The target is the chemotaxis protein CheX from a Planctomycetaceae bacterium: MTIDTSTMRQIISNVFDEMLGMPTAPLPDPCDDIVCERIVAAIRITGALDKQVVVEAPSQAAISIAETMFACSADELTEEEILDAVGEVVNMIGGNVKGMFEGDSKLSLPDVSEDNGPLNPPAGSEQAVTLVSGQPVLVWWQDLCAASV

The starting design is a 72-residue minibinder: MRVRIYEGPKVIIVELEVDGKVEVSILELSDDSWFVRKLAKKIRELAAKPEPSAEQIEKIIELMKRLVEFYQ

The two are predicted to dock like this:
Amino acid sequence: MTIDTSTMRQIISNVFDEMLGMPTAPLPDPCDDIVCERIVAAIRITGALDKQVVVEAPSQAAISIAETMFACSADELTEEEILDAVGEVVNMIGGNVKGMFEGDSKLSLPDVSEDNGPLNPPAGSEQAVTLVSGQPVLVWWQDLCAASV
Amino acid sequence: MRVRIYEGPKVIIVELEVDGKVEVSILELSDDSWFVRKLAKKIRELAAKPEPSAEQIEKIIELMKRLVEFYQ
């Protein structure tokens, strides 16, 4: 089962615009390698769907997301809280994906880490880049290969 | 204003007192409610500060609304 890119863009906009009140604008593809410190949050959807969804948010976007979720300015946030906020974003995206498709599926807990290397989504993954408060946030997703091999 | 938060394994209880009026919210936790504890921790930290400003009190009220609105 494939998640259409336009559908994922609508899910991303729903999470940021509707649920968090953070304005978004879509980008066609990541055109520039925006090499920056970023937070990487991954979630797995298993069962009727068999997908991984990953959010890669530049540190500036991650701070803005955390400011929104915790109703605090950046100087009142811990590093853990910033990571947790991006984890909740991927959890919200995963929940919206799960809810839009038929069948029983389960979400994993988010796995959140920092990365400061070049963006390198897996070959064959599908991608959407969205401007969140002027910062490019990458979401990519792919099939889990649990049934192959 | 006074805030009290009671955390259990399957429930969070939030008490808010403003101008002598007490409001109690009971939030049942599920496996999908992992972020709720992060918000509750933040509320407790903000409420523990001595001499909170009016701005800090408004932040606590806003976080409590998010707990109820997003996770009930």

The site on the target is mostly helical, with a greasy patch at M69 and F70 beside an acidic stretch of E76, E80, E81, D84 and E88. From the binder's first helix, W34, F35 and L39 supply the packing, while K38 and K42 pair with the acids. Its second helix lies around target residues 68 to 71. All structures and binding effects here are computed, and would need experiments to confirm them.

We begin with L39F, in the binder's first helix, and the predicted verdict is much improved binding. Leucine touches only the target's F70, whereas phenylalanine reaches M69 too, so the ring plausibly covers more of the greasy patch in this setting. Binder Q56 also gains a hydrogen bond to the backbone of target A71. This variant becomes the baseline, the best design so far, on which we build.

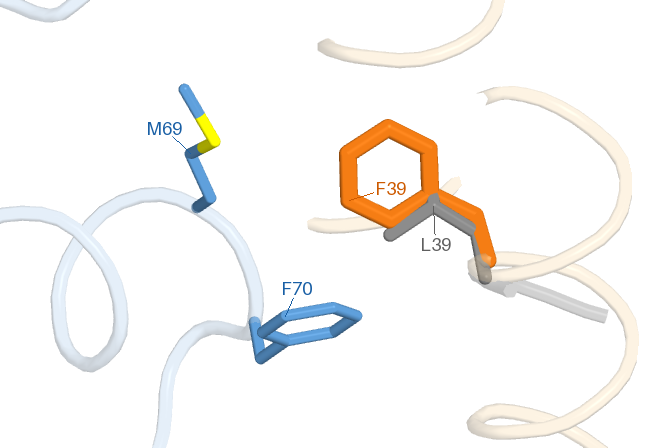
L39F beside target M69 and F70, with the old side chain gray, the new one orange and target residues blue. Here and below, any dashes link polar atoms that lie close in one sampled model; the text counts only contacts that most of the models share.

For the variant with F35K, K49Q and R66K, predicted binding deteriorates sharply. It settles into no reliable pose, so we can only say what is at stake. Binder F35 sat against target M69, F70 and E88, K49 paired with target E76, and R66 bonded to the backbone of target E18 and M19. Putting a charge into the packed surface is one plausible culprit.

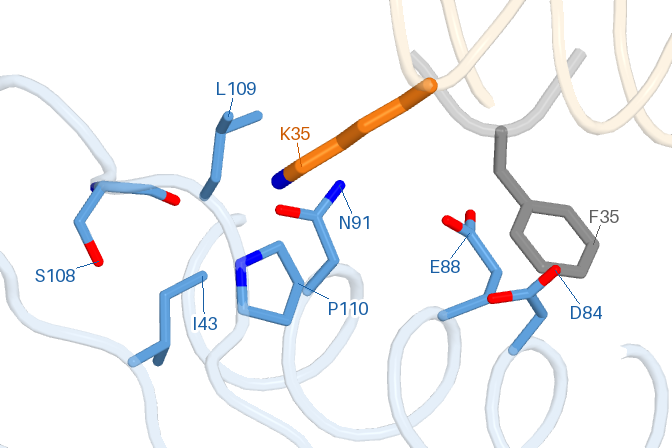
F35K laid onto the earlier pose, near target D84, E88, N91 and P110.

Next is V11I, which is predicted to leave affinity about where it is. Neither side chain keeps contact with the target from this spot in the binder's second strand, and we stay with the baseline.

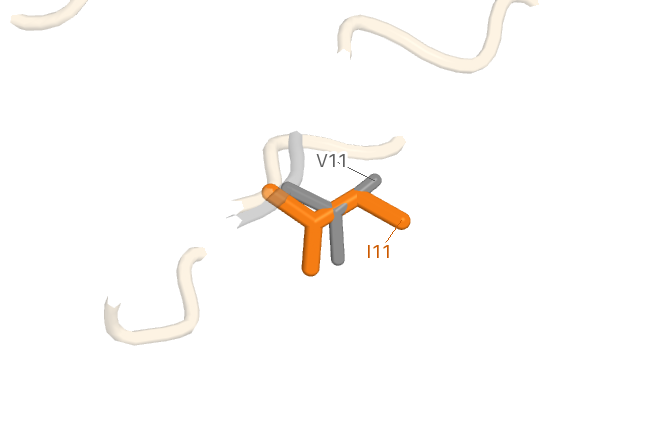
V11I, with no target residue close enough to draw.

The computed verdict on S30N, F39L and R66K is greatly reduced binding. Binder position 30 stays clear of the target, and L39 gives up target M69. K66 rests on that methionine instead of bonding to the backbone of target E18 and M19, and binder Q56 lets go of target A71. The second helix seems to lose its footing, though no one edit can be blamed.

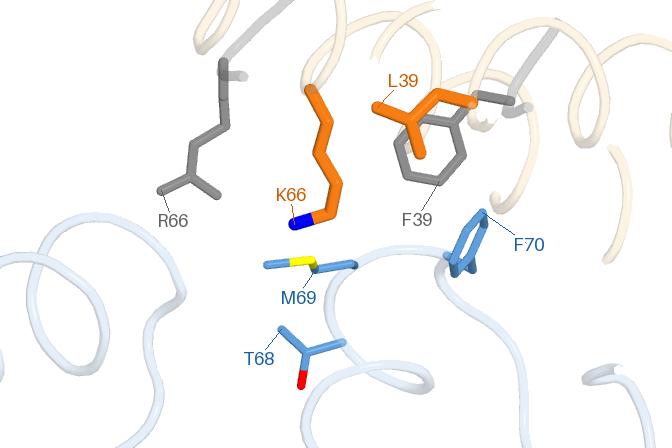
R66K and F39L near target T68, M69 and F70, with the old binder laid onto the new pose.

With K21E, modelled binding persists essentially unchanged. The charge reverses, but on the binder's third strand, where neither residue has a lasting partner on the target. The baseline stands.

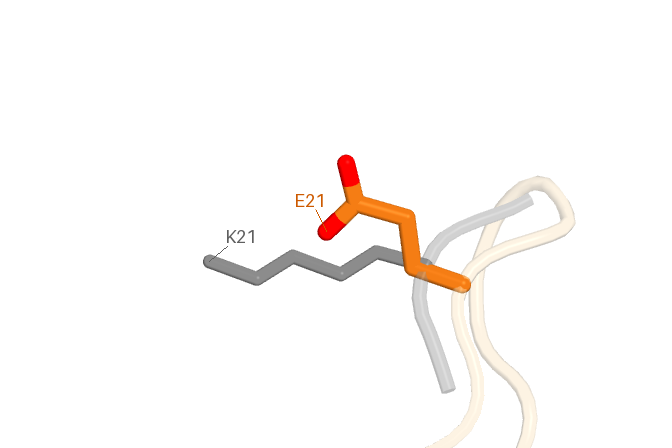
K21E, with no target residue within drawing range.

K49R, L63F and R66K together bring a predicted affinity gain. In the binder's loop, R49 keeps the salt bridge to target E76 and now lies against that residue too. In the second helix, F63 covers target L20 and M69 as leucine did, and K66 retains the backbone bonds to target E18 and M19. Binder L46 also picks up target C72. Snugger packing may explain the gain, but the credit is shared, and all three edits enter the baseline.

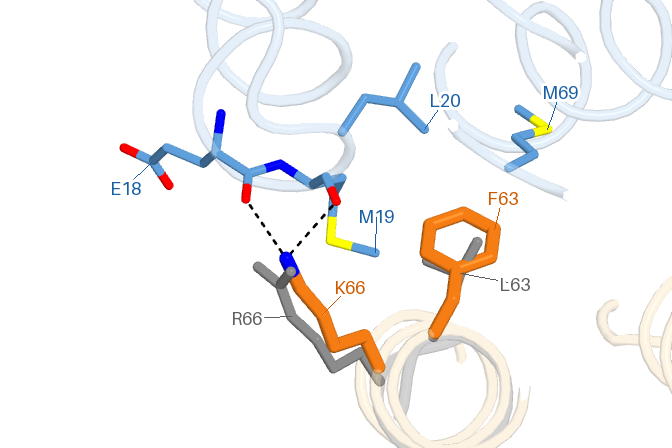
L63F and R66K beside target E18, M19, L20 and M69.

The predicted verdict on R49Y, F63Y and K66M is much weaker binding. Binder Y49 only grazes target E76 and has no charge for a salt bridge. Y63 holds target M69 but loses L20. M66 still touches target M19, yet methionine has no side-chain donor for the backbone bonds that lysine made.

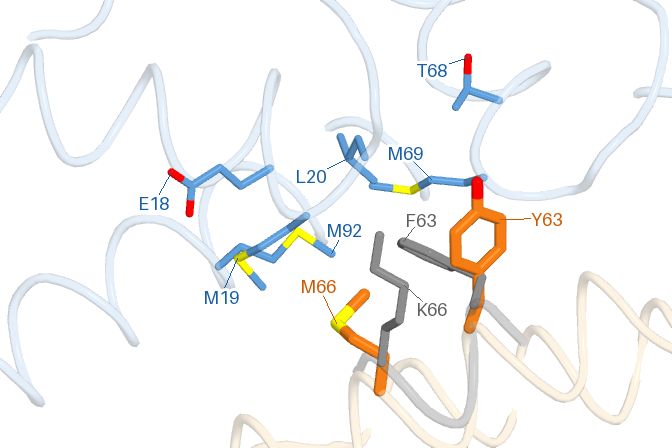
F63Y and K66M near target E18, M19, L20 and M69.

For D32Y, K38Y and F70L, computed binding falls steeply, and no dependable pose emerges. In the baseline, binder D32 pairs with target K98, binder K38 with target E80 and D84, and the binder's own F70 lies on target M19, M92 and N96. Removing those charges while shrinking a packed side chain probably costs too much at once.

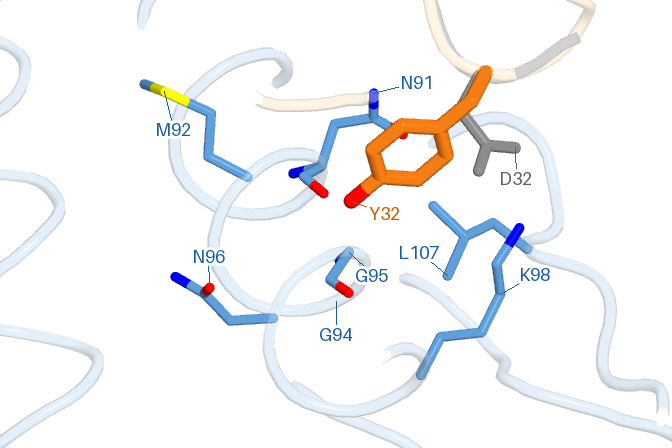
D32Y laid onto the earlier pose, near target N91, K98 and L107.

D32P, E45R and Y71T point to a large predicted affinity loss. Binder R45 turns a like-charge encounter with target E81 into a salt bridge, which looks attractive. But proline at 32 has neither the charge for target K98 nor a backbone NH to donate, and the bond to target N91 goes. Little T71 abandons the tyrosine's hydrogen bonds and packing at target E88, N91 and M92. These losses apparently outweigh the new pairing.

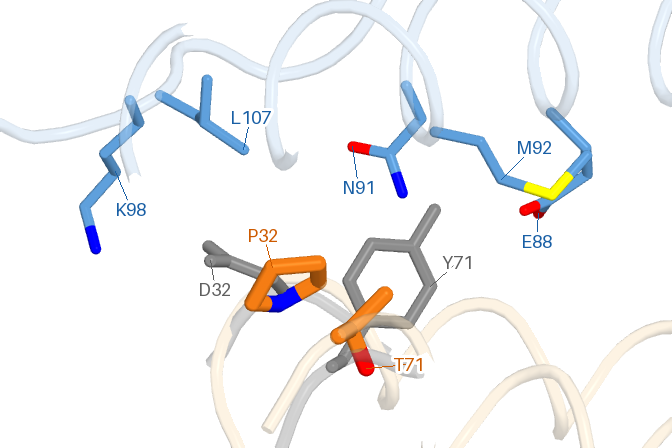
Y71T and D32P among target E88, N91, M92, K98 and L107.

The modelled verdict on Q56A is reduced binding. From the binder's second helix, glutamine lies on target A71 and hydrogen-bonds to both its backbone and target E76. Alanine just brushes A71, and binder L46 slips off target C72. Since this edit comes alone, we can reasonably infer that the long, polar side chain helps fasten this edge.

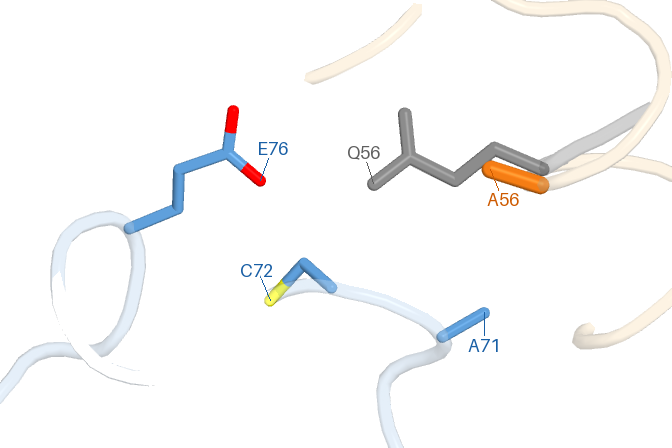
Q56A beside target A71, C72 and E76.

For the E58R variant, binding is expected to stay much the same. This is the same binder helix, but neither residue engages the target, so the added positive charge finds no acid to pair with. We keep the baseline.

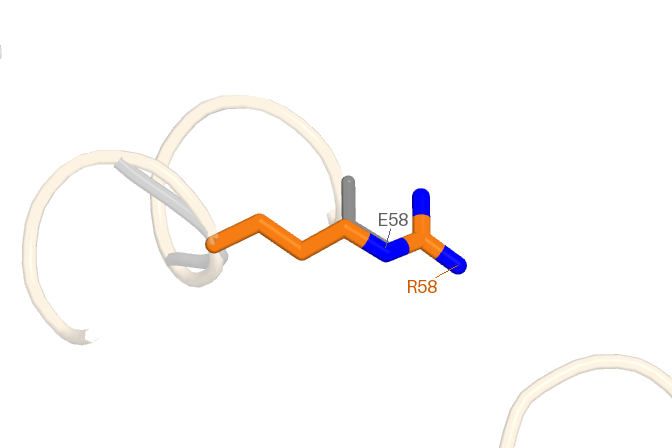
E58R, with no target residue near enough to show.

F35S, K42H and K66M signal a heavy loss of predicted affinity. Binder S35 hydrogen-bonds to target E88, but gives up the ring's packing on D84, G87 and P110. H42 still touches target F70 and E81, without lysine's salt bridge to E81 or its bond to the E76 backbone. Binder M66 again lacks the backbone bonds at target E18 and M19.

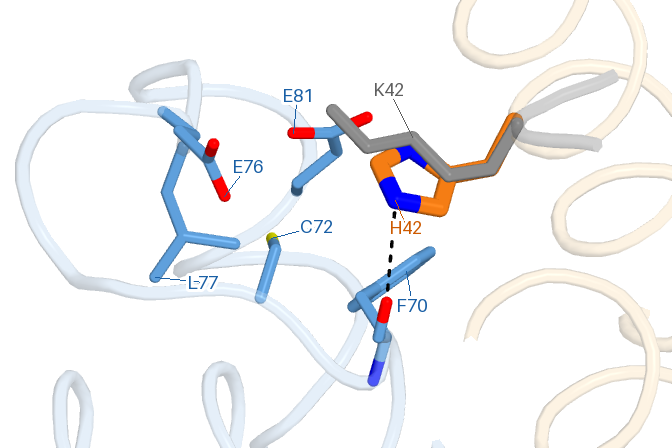
K42H near target F70, E76 and E81.

The verdict on Q56N, K59Y and I60W is far poorer predicted binding. Binder Y59 and W60 add backbone hydrogen bonds, to target T68 and F70 respectively. Meanwhile the shorter N56 loses glutamine's bonds to target A71 and E76, and binder K42, L46 and R49 each shed a contact nearby. Perhaps the bulky rings unsettle this edge as its glutamine fastening disappears.

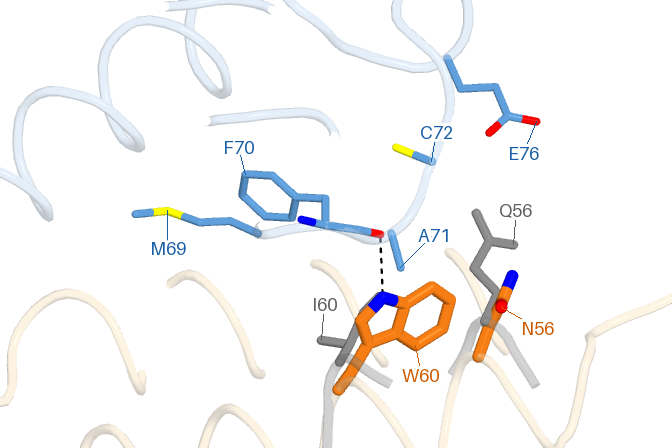
I60W and Q56N near target F70, A71, C72 and E76.

With E51N, predicted binding holds about level. This binder loop position makes no sustained contact with the target as either acid or amide, and the edit is not kept.

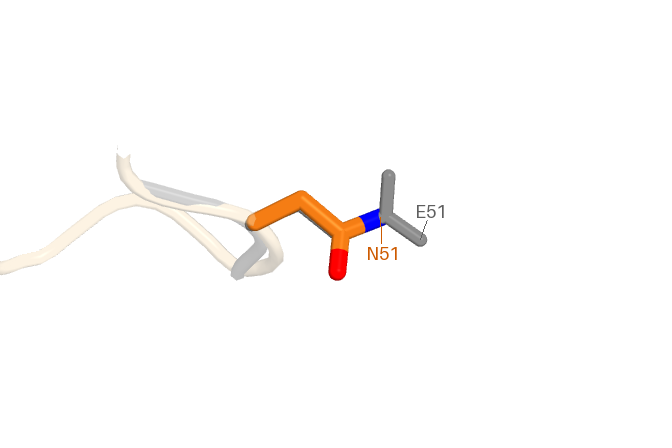
E51N, with no target residue close enough to appear.

F35I, F39W and L46R raise the prospect of a large affinity loss in the prediction. Binder I35 trades target D84 and G87 for N91. W39 keeps target M69 and F70 and adds a hydrogen bond to E88. R46 leaves target C72 to pair with E81, while binder K42 switches from E81 to E80 and D84. With so much gained as well as lost, the contacts don't clearly explain the drop.

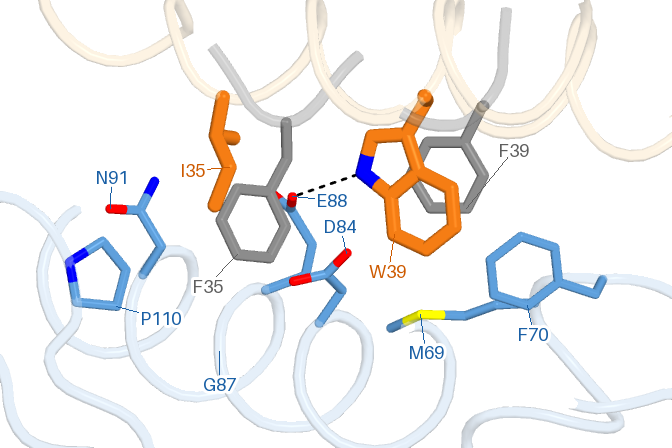
F35I and F39W near target M69, F70, E88 and P110.

The computed verdict on R49K, Q56L and F63H is markedly reduced binding. Binder K49 preserves the salt bridge to target E76 but not arginine's packing. L56 touches target A71 without glutamine's hydrogen bonds. H63 bonds to the backbone of target T68 and M69 but loses L20, and those polar contacts seem not to make up the difference.

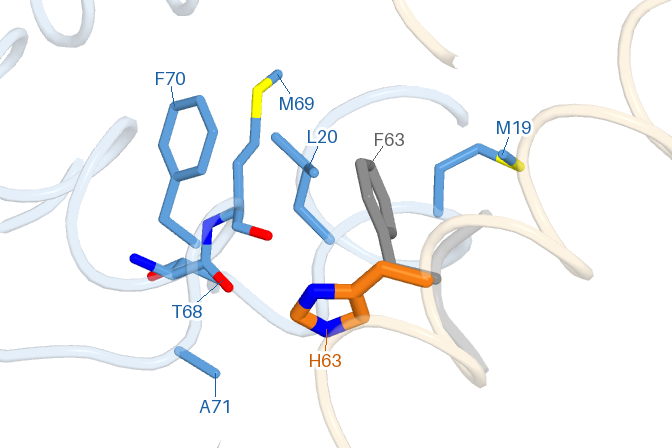
F63H near target L20, T68 and M69.

For D32I, F39W and F63E, predicted binding worsens greatly. Binder I32 keeps the backbone bond to target N91 and the contact with L107, but cannot pair with K98. W39 stays on target M69 and F70, adding a bond to the M69 backbone. E63 hardly reaches the target, and a carboxylate is likely a poor substitute for a ring against target L20 and M69.

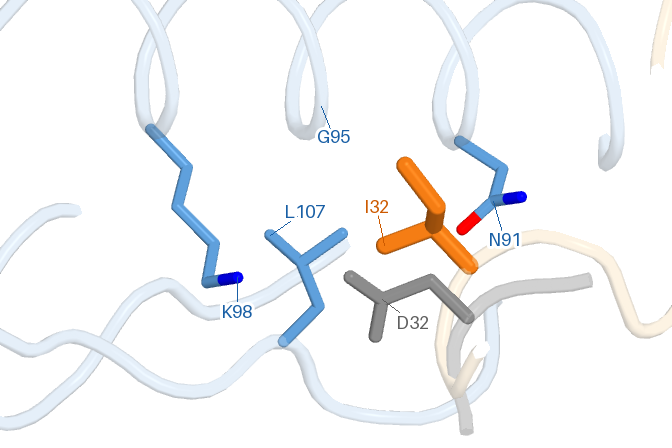
D32I near target N91, K98 and L107.

V24T, F39L and K59R come out as a predicted affinity gain. Binder T24, in the third strand, is away from the target, and R59 rests on target A71 as lysine did. L39 loses target M69, but binder W34 gains D84, G87 and E88, and binder F35 is back on target M69 and F70. Leucine may let its neighbours settle differently now that F63 is present, although nothing isolates that effect. This becomes the baseline.

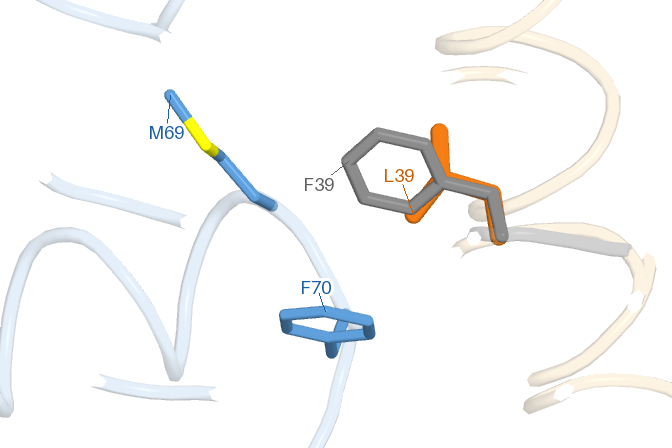
F39L beside target M69 and F70.

That design is the best overall, with a confidently modelled interface and far better predicted binding than the start. It carries V24T, K49R, K59R, L63F and R66K, with position 39 back at leucine.

Its sequence is: MRVRIYEGPKVIIVELEVDGKVETSILELSDDSWFVRKLAKKIRELAARPEPSAEQIERIIEFMKKLVEFYQ

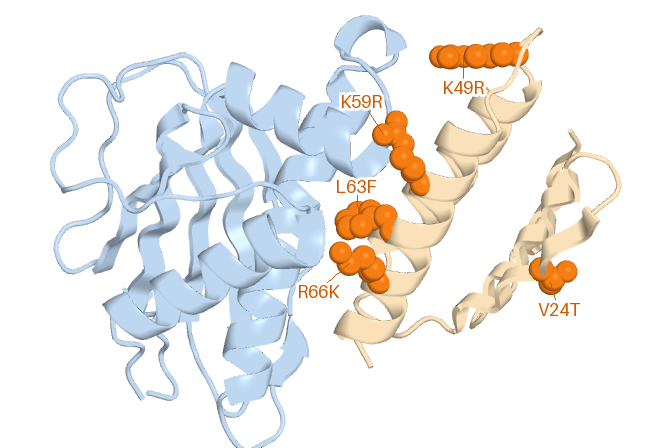
The final complex, target pale blue and binder pale orange, with side chains that differ from the start as orange spheres.

So what does this target want? The predictions favor a hydrophobic face, with binder W34 and F35 along target D84 to E88, F63 on target L20 and M69, and binder F70 and Y71 around target M92. Binder position 39 takes leucine or phenylalanine against target F70, depending on its surroundings.

Around that face, they favor long, positive binder side chains: K38, K42 and R49 for the target's acids, and K66 for the backbone at target E18 and M19. Binder D32 suits target K98. Glutamine at binder position 56, bonding to target A71 and E76, has direct support from a single edit.

The predictions argue against shortening that glutamine or stripping its polarity. More tentatively, since the edits come in groups, they disfavor polar replacements at binder 35 and 63, tryptophan at 39, a small residue at 71, and losing the charges at 32, 38, 42, 49 or 66. Lone edits away from the interface change little, and a new hydrogen bond or salt bridge is no assurance of better predicted binding when established contacts are lost along the way.